Designing an antibody against a Rhizobiaceae helix-turn-helix protein

A surface that mixes acidic, basic and hydrophobic side chains poses a chemical problem: a binder must cover the nonpolar patches without burying charges unpartnered. Here that surface belonged to an HTH cro/C1-type domain-containing protein from Rhizobiaceae, and the binder was an antibody Fv. All structures and effects on binding were a prediction model's plausible guesses, not measurements.

Target sequence: MTYMVYIDQYGQLEIMGQGARETILTPALCRAARGLLDWTQTDLAEKAAVSRSTIRDYEGRHHDIHRATEAQLRLAFEEGGVKFVEIEGTGTGLCLPTA

Starting design: VH: QVQLQQSGAELVKPGASVKLSCKASGYSLTGNIIYWVKQRPGQGLEWIGEIYFYFGAANFNEKFKSKATLTVDKSSSTAYMQLSSLTSEDSAVYYCTRKSFRGYWGQGTLVTVSA VL: DIQMTQSPASLSVSVGETVTITCRASENIGYYLAWYQQKQGKSPQLLVYAADVLADGVPSRFSGSGSGTQYSLKINSLQSEDFGSYYCQHQYGSSITFGGGTKLEIK

Predicted structure:
């Protein structure tokens, strides 16, 4: 996933695409990360300080989330030990460290 | 509320070792990563390494790989860092912290290495 | 490792002024950048995470901005309690690197 930035005819800053490092989390990755950590939606809600209904609706693709909410979810997962890994030419993967 | 309580100041001789502790209260550390940070007097912050509390796995800044050892005790919710073969360059404040949007940091432990 | 270059190293300003501190990463770190404030004799305190999100309890006179390789922390209408040191930190991948710091002193 790659981002490019340009200034349009109105002088507004526009993003033509997304690099892997700007918007990492997706509904599928959110469910996958919870699965890796064996977290329920309630567990994630507590750790990320996000309502369970927001997580439920996000994972069910009923609405997008704000960048601040995405950051809270992602940081909660990273604190829990999930690493988000860019796979060149493919996209974002997940892993847990091994002892 | 979550607190990271660090052990008290240490005055040690060159060549000795010291073991610093970081105890979490008000929250379980299971599934958390504890980071350790060094700050020499008047200097900036330097990452030493991290430990995954549940697995006991550690990753280090290469600069500290032979200097620091990280361990955990799950039953007491305590992370430990041992510094070996101490020199004057190891005199610093050492912090433990969690990677979190809430910014939990321990109060720091001063280590003074003096002949 | 991703290098973080922070500028300026020090800054002497008066209460009420507006301050901007910059941080450049040696490679794209997305939005994975945090800002910390450290007052003398205290542990660091989180100001900003995800490049532009204020941590709980941080006054609105603080703001973060940037993406990719260039980031800024802005302090509007500086207050006497804002003097101290400021650090950026990338939070991308398995390595963690802090900027060299900015000491903010009263003029």
């Amino acid at each position: 996933m790659t981002y490019m930035v340009y200034i349009d005819q109105y002088g507004q800053l526009e993003i033509m695409g997304q690099g892997a490092r700007e918007t990492i989390l997706t509904p599928a990755l959110c469910r996958a990360a919870r699965g890796l950590l064996d977290w329920t939606q309630t567990d994630l809600a507590e750790k990320a300080a996000v309502s369970r209904s927001t997580i439920r609706d996000y994972e069910g693709r009923h609405h997008d989330i704000h960048r601040a909410t995405e950051a809270q979810l992602r940081l909660a997962f990273e604190e829990g030990g999930v690493k988000f890994v860019e796979i060149e030419g493919t996209g974002t993967g997940l892993c847990l460290p091994t002892a | 509320q979550v607190q990271l309580q660090q052990s008290g100041a240490e005055l040690v001789k060159p060549g000795a070792s010291v073991k610093l502790s970081c105890k979490a209260s008000g929250y379980s550390l299971t599934g958390n990563i504890i980071y350790w940070v060094k700050q020499r007097p008047g200097q900036g912050l330097e990452w030493i390494g991290e430990i995954y509390f549940y697995f006991g796995a550690a990753n280090f800044n290469e600069k500290f790989k032979s200097k620091a050892t990280l361990t955990v005790d799950k039953s007491s919710s305590t992370a430990y860092m041992q510094l070996s073969s101490l020199t004057s360059e190891d005199s610093a404040v050492y912090y433990c912290t969690r990677k979190s949007f809430r910014g939990y940091w321990g109060q720091g432990t001063l280590v003074t290495v003096s002949a | 490792d991703i290098q973080m270059t922070q500028s300026p190293a020090s800054l002497s300003v008066s209460v009420g002024e507006t301050v901007t501190i910059t941080c450049r990463a040696s490679e794209n770190i997305g939005y994975y950048l945090a800002w910390y404030q450290q007052k003398q004799g205290k542990s660091p305190q989180l100001l900003v995470y995800a490049a532009d999100v204020l941590a709980d309890g941080v006054p609105s006179r603080f703001s973060g901005s940037g993406s990719g390789t260039q980031y800024s922390l802005k302090i509007n209408s500086l207050q006497s309690e804002d003097f101290g040191s400021y650090y950026c930190q990338h939070q991308y991948g398995s390595s963690i690197t802090f900027g060299g710091g900015t000491k903010l002193e009263i003029k």

Numbering is sequential along each chain, not by antibody convention. Antibody residues are marked VH or VL, and all others belong to the target.

The first variant combined VL Tyr31 to Ile with VL Tyr92 to Asn. VL Tyr31 had touched Glu22 and hydrogen-bonded to Arg67, while VL Tyr92 had bonded to Arg21. It would seem that the pair left predicted affinity lower, so the starting design stayed. No reliable pose emerged to show which mutation was responsible.

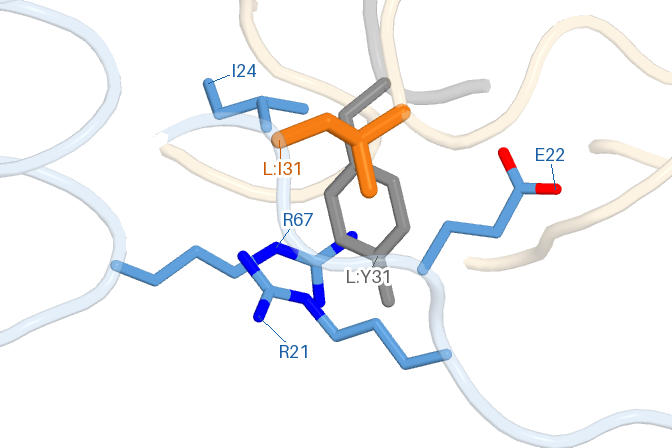
VL Tyr31 to Ile near Arg21, Glu22 and Arg67, with the old side chain gray, the new one orange and target residues blue. Each close-up shows one of several predicted models, with close polar atoms joined by dashes; some don't hold up in repeat predictions, and the text doesn't count them.

Next came VH Ile33 to Leu and VH Tyr54 to Arg. The isoleucine had touched Gly81 and shared a backbone hydrogen bond with Glu79; the tyrosine had no steady partner. Judged against the starting design, the modelled hold was firmer, and both mutations were kept. The leucine rested against Glu79, and the arginine hydrogen-bonded to the Leu37 backbone. Either contact may have helped.

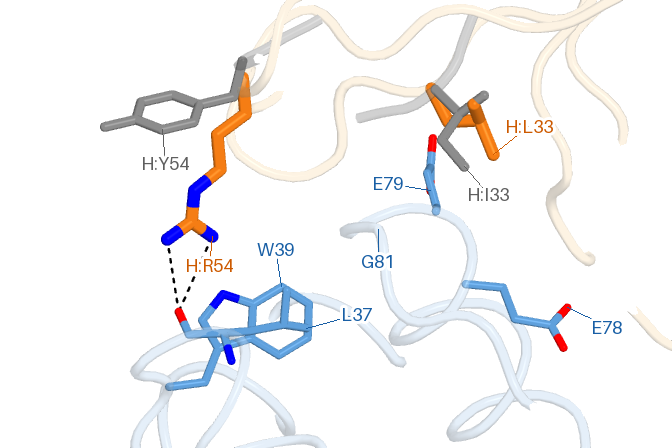
VH Ile33 to Leu and VH Tyr54 to Arg, with Leu37, Glu79 and Gly81.

VL Tyr31 to Phe removed the hydroxyl from a ring that now simply lay against Glu22 and Arg67. It had no appreciable effect on predicted binding and was dropped. The phenylalanine touched Arg67 and Glu70, and the hydroxyl appeared dispensable.

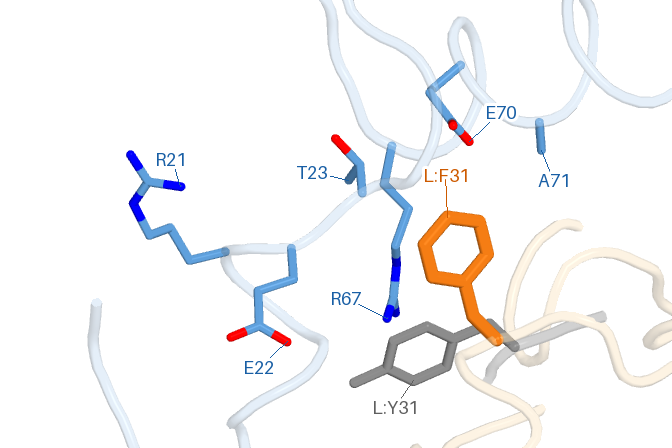
VL Tyr31 to Phe beside Glu22, Arg67 and Glu70.

VH Phe55 to Val and VL Tyr31 to Arg replaced one ring touching Leu96 and Pro97 and another touching Glu22 and Arg67. The pair was best thought of as neutral for predicted binding, and was set aside. The valine met Thr98, the arginine sat near the like-charged Arg67, and hydrogen bonds to Lys83 and Leu37 disappeared. Renewed packing of VH Phe101 against Leu75 may have compensated.

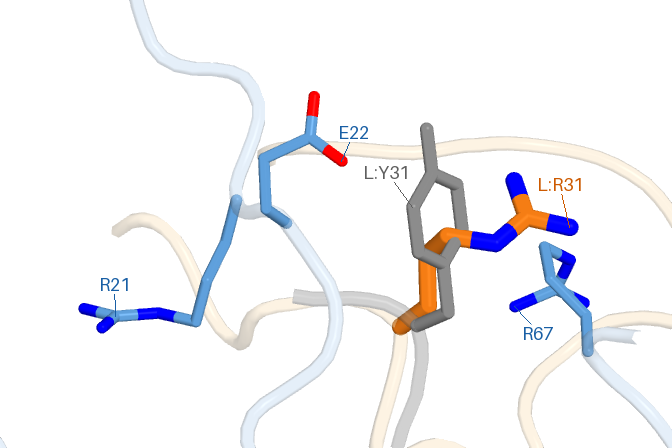
VL Tyr31 to Arg beside Arg21, Glu22 and Arg67.

VH Arg102 to Tyr changed a residue that only grazed Ala49. For predicted binding, it was inconsequential and was not retained. The tyrosine also just brushed Ala49, suggesting a peripheral position.

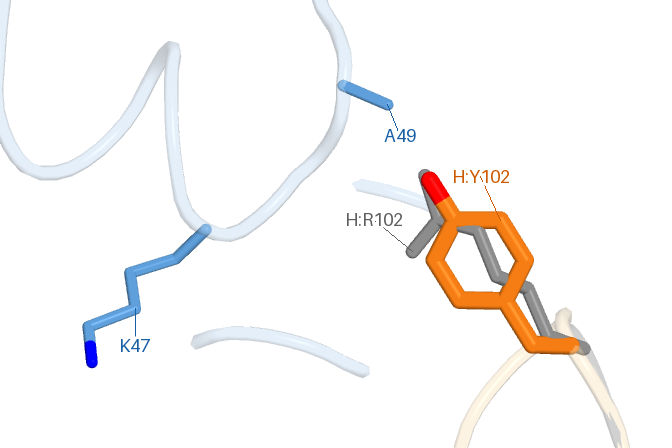
VH Arg102 to Tyr near Lys47 and Ala49.

VL Tyr31 to Asp and VL Asp52 to Tyr exchanged the ring that lay against Arg67 and the acid that formed a salt bridge with it. The exchange seemed to leave computed affinity where it was, and the best design so far stood. The new aspartate took over the salt bridge, while the new tyrosine touched and hydrogen-bonded to Arg67, which presumably met much the same chemistry as before.

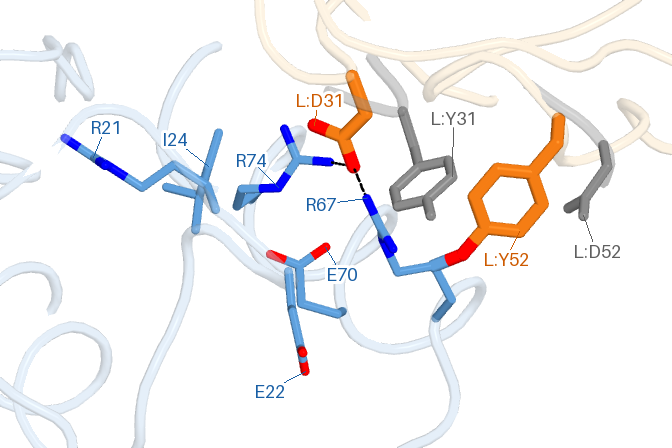
VL Tyr31 to Asp and VL Asp52 to Tyr, with Glu22, Arg67 and Glu70.

VH Thr30 to Val came with VL Ala50 to Asp. The threonine had skimmed Lys47, and the alanine Arg67 and Ala71. Against the best design so far, the predicted hold was far looser, and both were discarded. The complex could not be modelled confidently. A carboxylate may have been hard to accommodate in place of a methyl group, though the valine could also have been responsible.

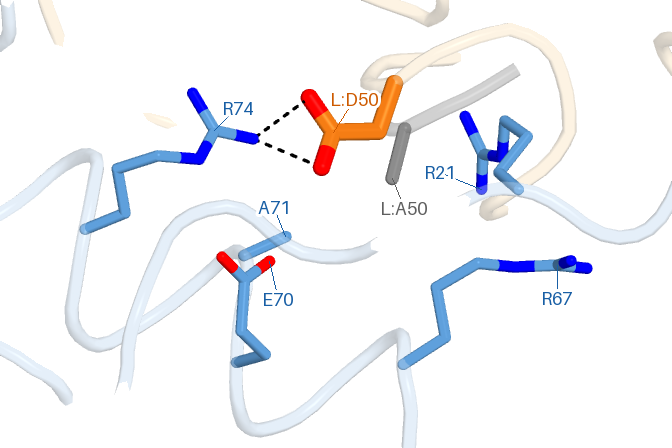
VL Ala50 to Asp near Arg67, Glu70 and Ala71.

VH Phe101 to Trp enlarged a ring touching Ala48, Ala49 and Gln72, while VL Tyr49 to Gly removed a framework ring from Ala71. Together they greatly weakened predicted binding and were rejected. With no dependable pose, crowding by tryptophan and a gap left by glycine both remained conjectures.

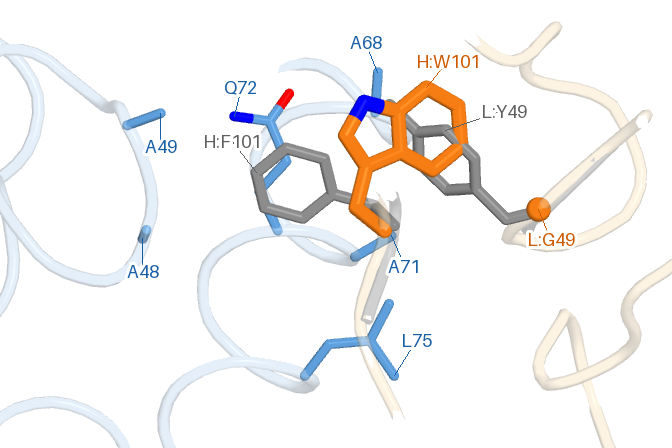
VH Phe101 to Trp and VL Tyr49 to Gly laid onto the earlier design's pose, with Ala48, Ala49, Ala71 and Gln72.

VH Gly31 to Asp was paired with VH Lys99 to Tyr. The glycine had scarcely reached Glu79; the lysine had touched Leu75 and formed a salt bridge with Glu78, close to the positive Arg74. This amounted to a large upgrade to predicted binding, and both were carried forward. The aspartate lay against Trp39 and formed a salt bridge with Lys47. The tyrosine covered Leu75, Glu78 and Glu79 and hydrogen-bonded to Glu78, while VH Asn32, VH Leu33 and VL Tyr32 gained hydrogen bonds to these glutamates. Both the new charge pair and relief of repulsion from Arg74 plausibly contributed.

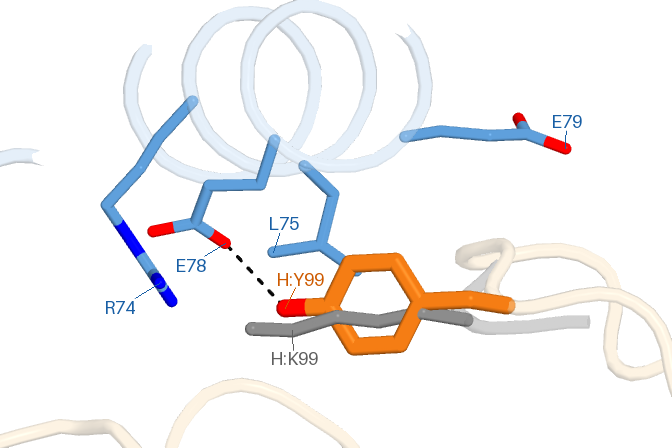
VH Lys99 to Tyr beside Arg74, Leu75, Glu78 and Glu79.

VH Arg98 to Tyr and VH Phe101 to Ser replaced the salt-bridge partner of Glu79 and the ring against Ala48, Ala49 and Gln72. For modelled binding, the pair was very harmful and was not kept. The tyrosine hardly reached Glu79, and the serine hardly reached Ala48. Losing the charge pair, the nonpolar packing or both probably explained the drop.

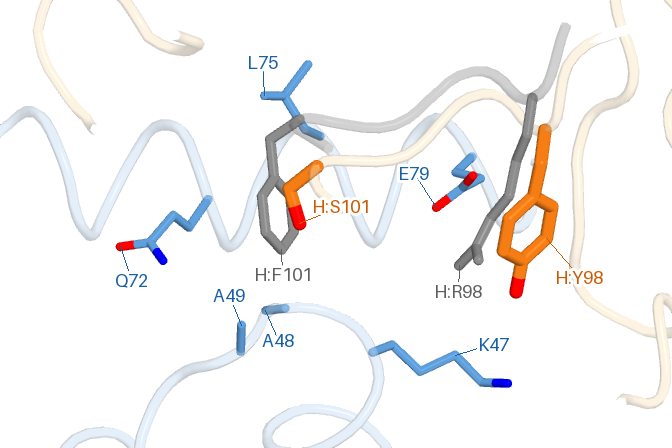
VH Arg98 to Tyr and VH Phe101 to Ser, with Ala48, Ala49, Gln72 and Glu79.

VL Tyr31 to Phe then recurred, with the tyrosine now against Arg21 and Arg67. It appeared to leave expected affinity about unchanged, so tyrosine stayed. The phenylalanine touched Arg21, again suggesting little need for the hydroxyl.

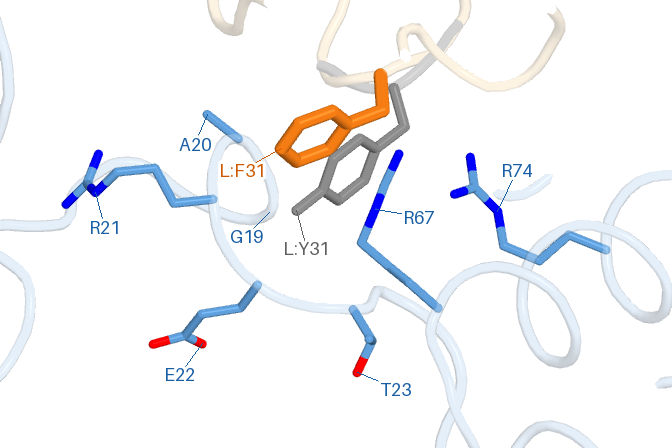
VL Tyr31 to Phe near Arg21, Glu22 and Arg67.

VH Asp31 to Ser replaced the acid touching Trp39 and Lys47, while VL Asn28 to Arg changed a residue with no consistent contact. Compared with the best design so far, the computed hold was looser, and neither was adopted. The serine only brushed the target, and the arginine formed a salt bridge with Glu22. That bridge apparently did not repay what the aspartate had provided.

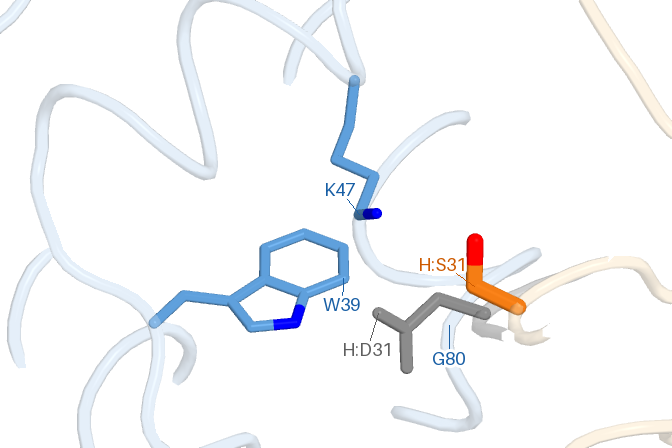
VH Asp31 to Ser beside Trp39, Lys47 and Gly80.

VH Arg54 to Leu accompanied VL Ala50 to Leu. The arginine had bonded to the Leu37 backbone, and the alanine had lightly touched Arg67, Ala71 and Arg74. The pair sharply weakened predicted binding and was dropped, with no trustworthy pose to inspect. A leucine side chain cannot donate a hydrogen bond, but that bond had been lost earlier without net cost. Crowding at VL position 50 would fit both this result and the aspartate variant there.

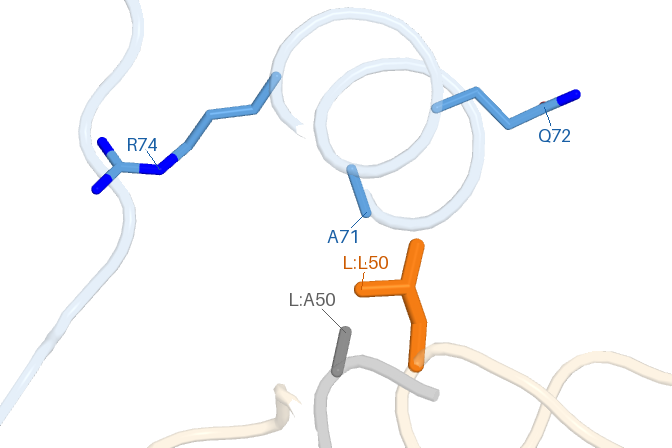
VL Ala50 to Leu near Ala71, Gln72 and Arg74.

VL Gly93 to Pro altered a CDR-L3 residue with no stable target contact. It proved an upgrade to predicted binding and was kept. The proline rested against Glu78, and neighbouring VL Tyr92 gained packing with Lys83 and a hydrogen bond to the Phe84 backbone. Because proline restricts backbone motion, it may have held the loop in a suitable shape.

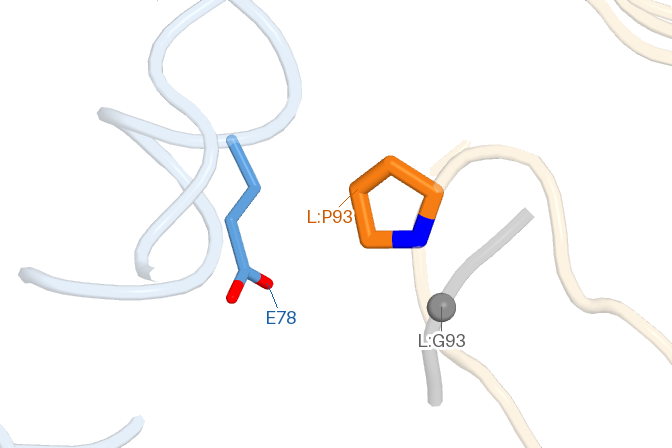
VL Gly93 to Pro beside Glu78, with the old binder laid onto the new pose.

VH Tyr52 to Arg replaced a ring lying across Gly80, Gly81 and Pro97. For predicted binding, it was severely harmful and was rejected. The arginine kept only Gly81, while VH Arg54 lost Leu37 and VH Phe55 lost Pro97. A flat ring probably suited the backbone exposed at these glycines and supported the surrounding loop.

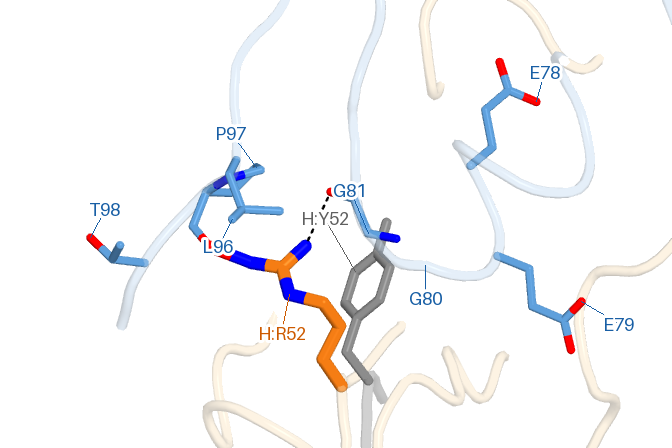
VH Tyr52 to Arg near Gly80, Gly81 and Pro97.

The best design overall carried VH Gly31 to Asp, VH Ile33 to Leu, VH Tyr54 to Arg, VH Lys99 to Tyr and VL Gly93 to Pro. It was predicted to bind far better than the starting design, and its interface was modelled with confidence.

Final design: VH: QVQLQQSGAELVKPGASVKLSCKASGYSLTDNLIYWVKQRPGQGLEWIGEIYFRFGAANFNEKFKSKATLTVDKSSSTAYMQLSSLTSEDSAVYYCTRYSFRGYWGQGTLVTVSA VL: DIQMTQSPASLSVSVGETVTITCRASENIGYYLAWYQQKQGKSPQLLVYAADVLADGVPSRFSGSGSGTQYSLKINSLQSEDFGSYYCQHQYPSSITFGGGTKLEIK

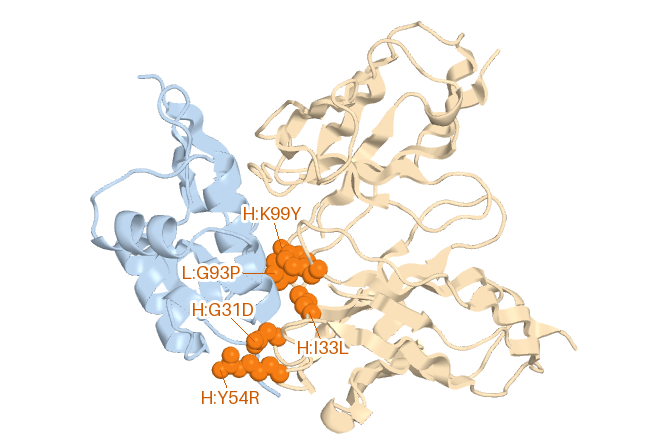
The whole final complex, with the target pale blue, the binder pale orange and side chains that differ from the start as orange spheres.

The predictions favored aromatic packing and matched polar partners along the helix bearing Leu75, Glu78 and Glu79. VH Tyr99 and VL Tyr32 supplied rings that also donated hydrogen bonds, VH Phe101 and VL Tyr49 supplied packing, and VH Arg98 a countercharge. Around that core they favored an acid at VH position 31 facing Lys47, and VH Leu33 together with VH Arg54. Much of this rested on paired mutations or contacts alone; the cleanest evidence supported a ring at VH position 52 and proline at VL position 93.

VL position 31 tolerated several side chains, and VH position 102 accepted tyrosine, without gain. The changes to avoid were arginine at VH position 52 and, less certainly, enlarging VL Ala50, removing the charge of VH Asp31 or VH Arg98, or replacing the rings of VH Phe101, VL Tyr49 and VL Tyr92.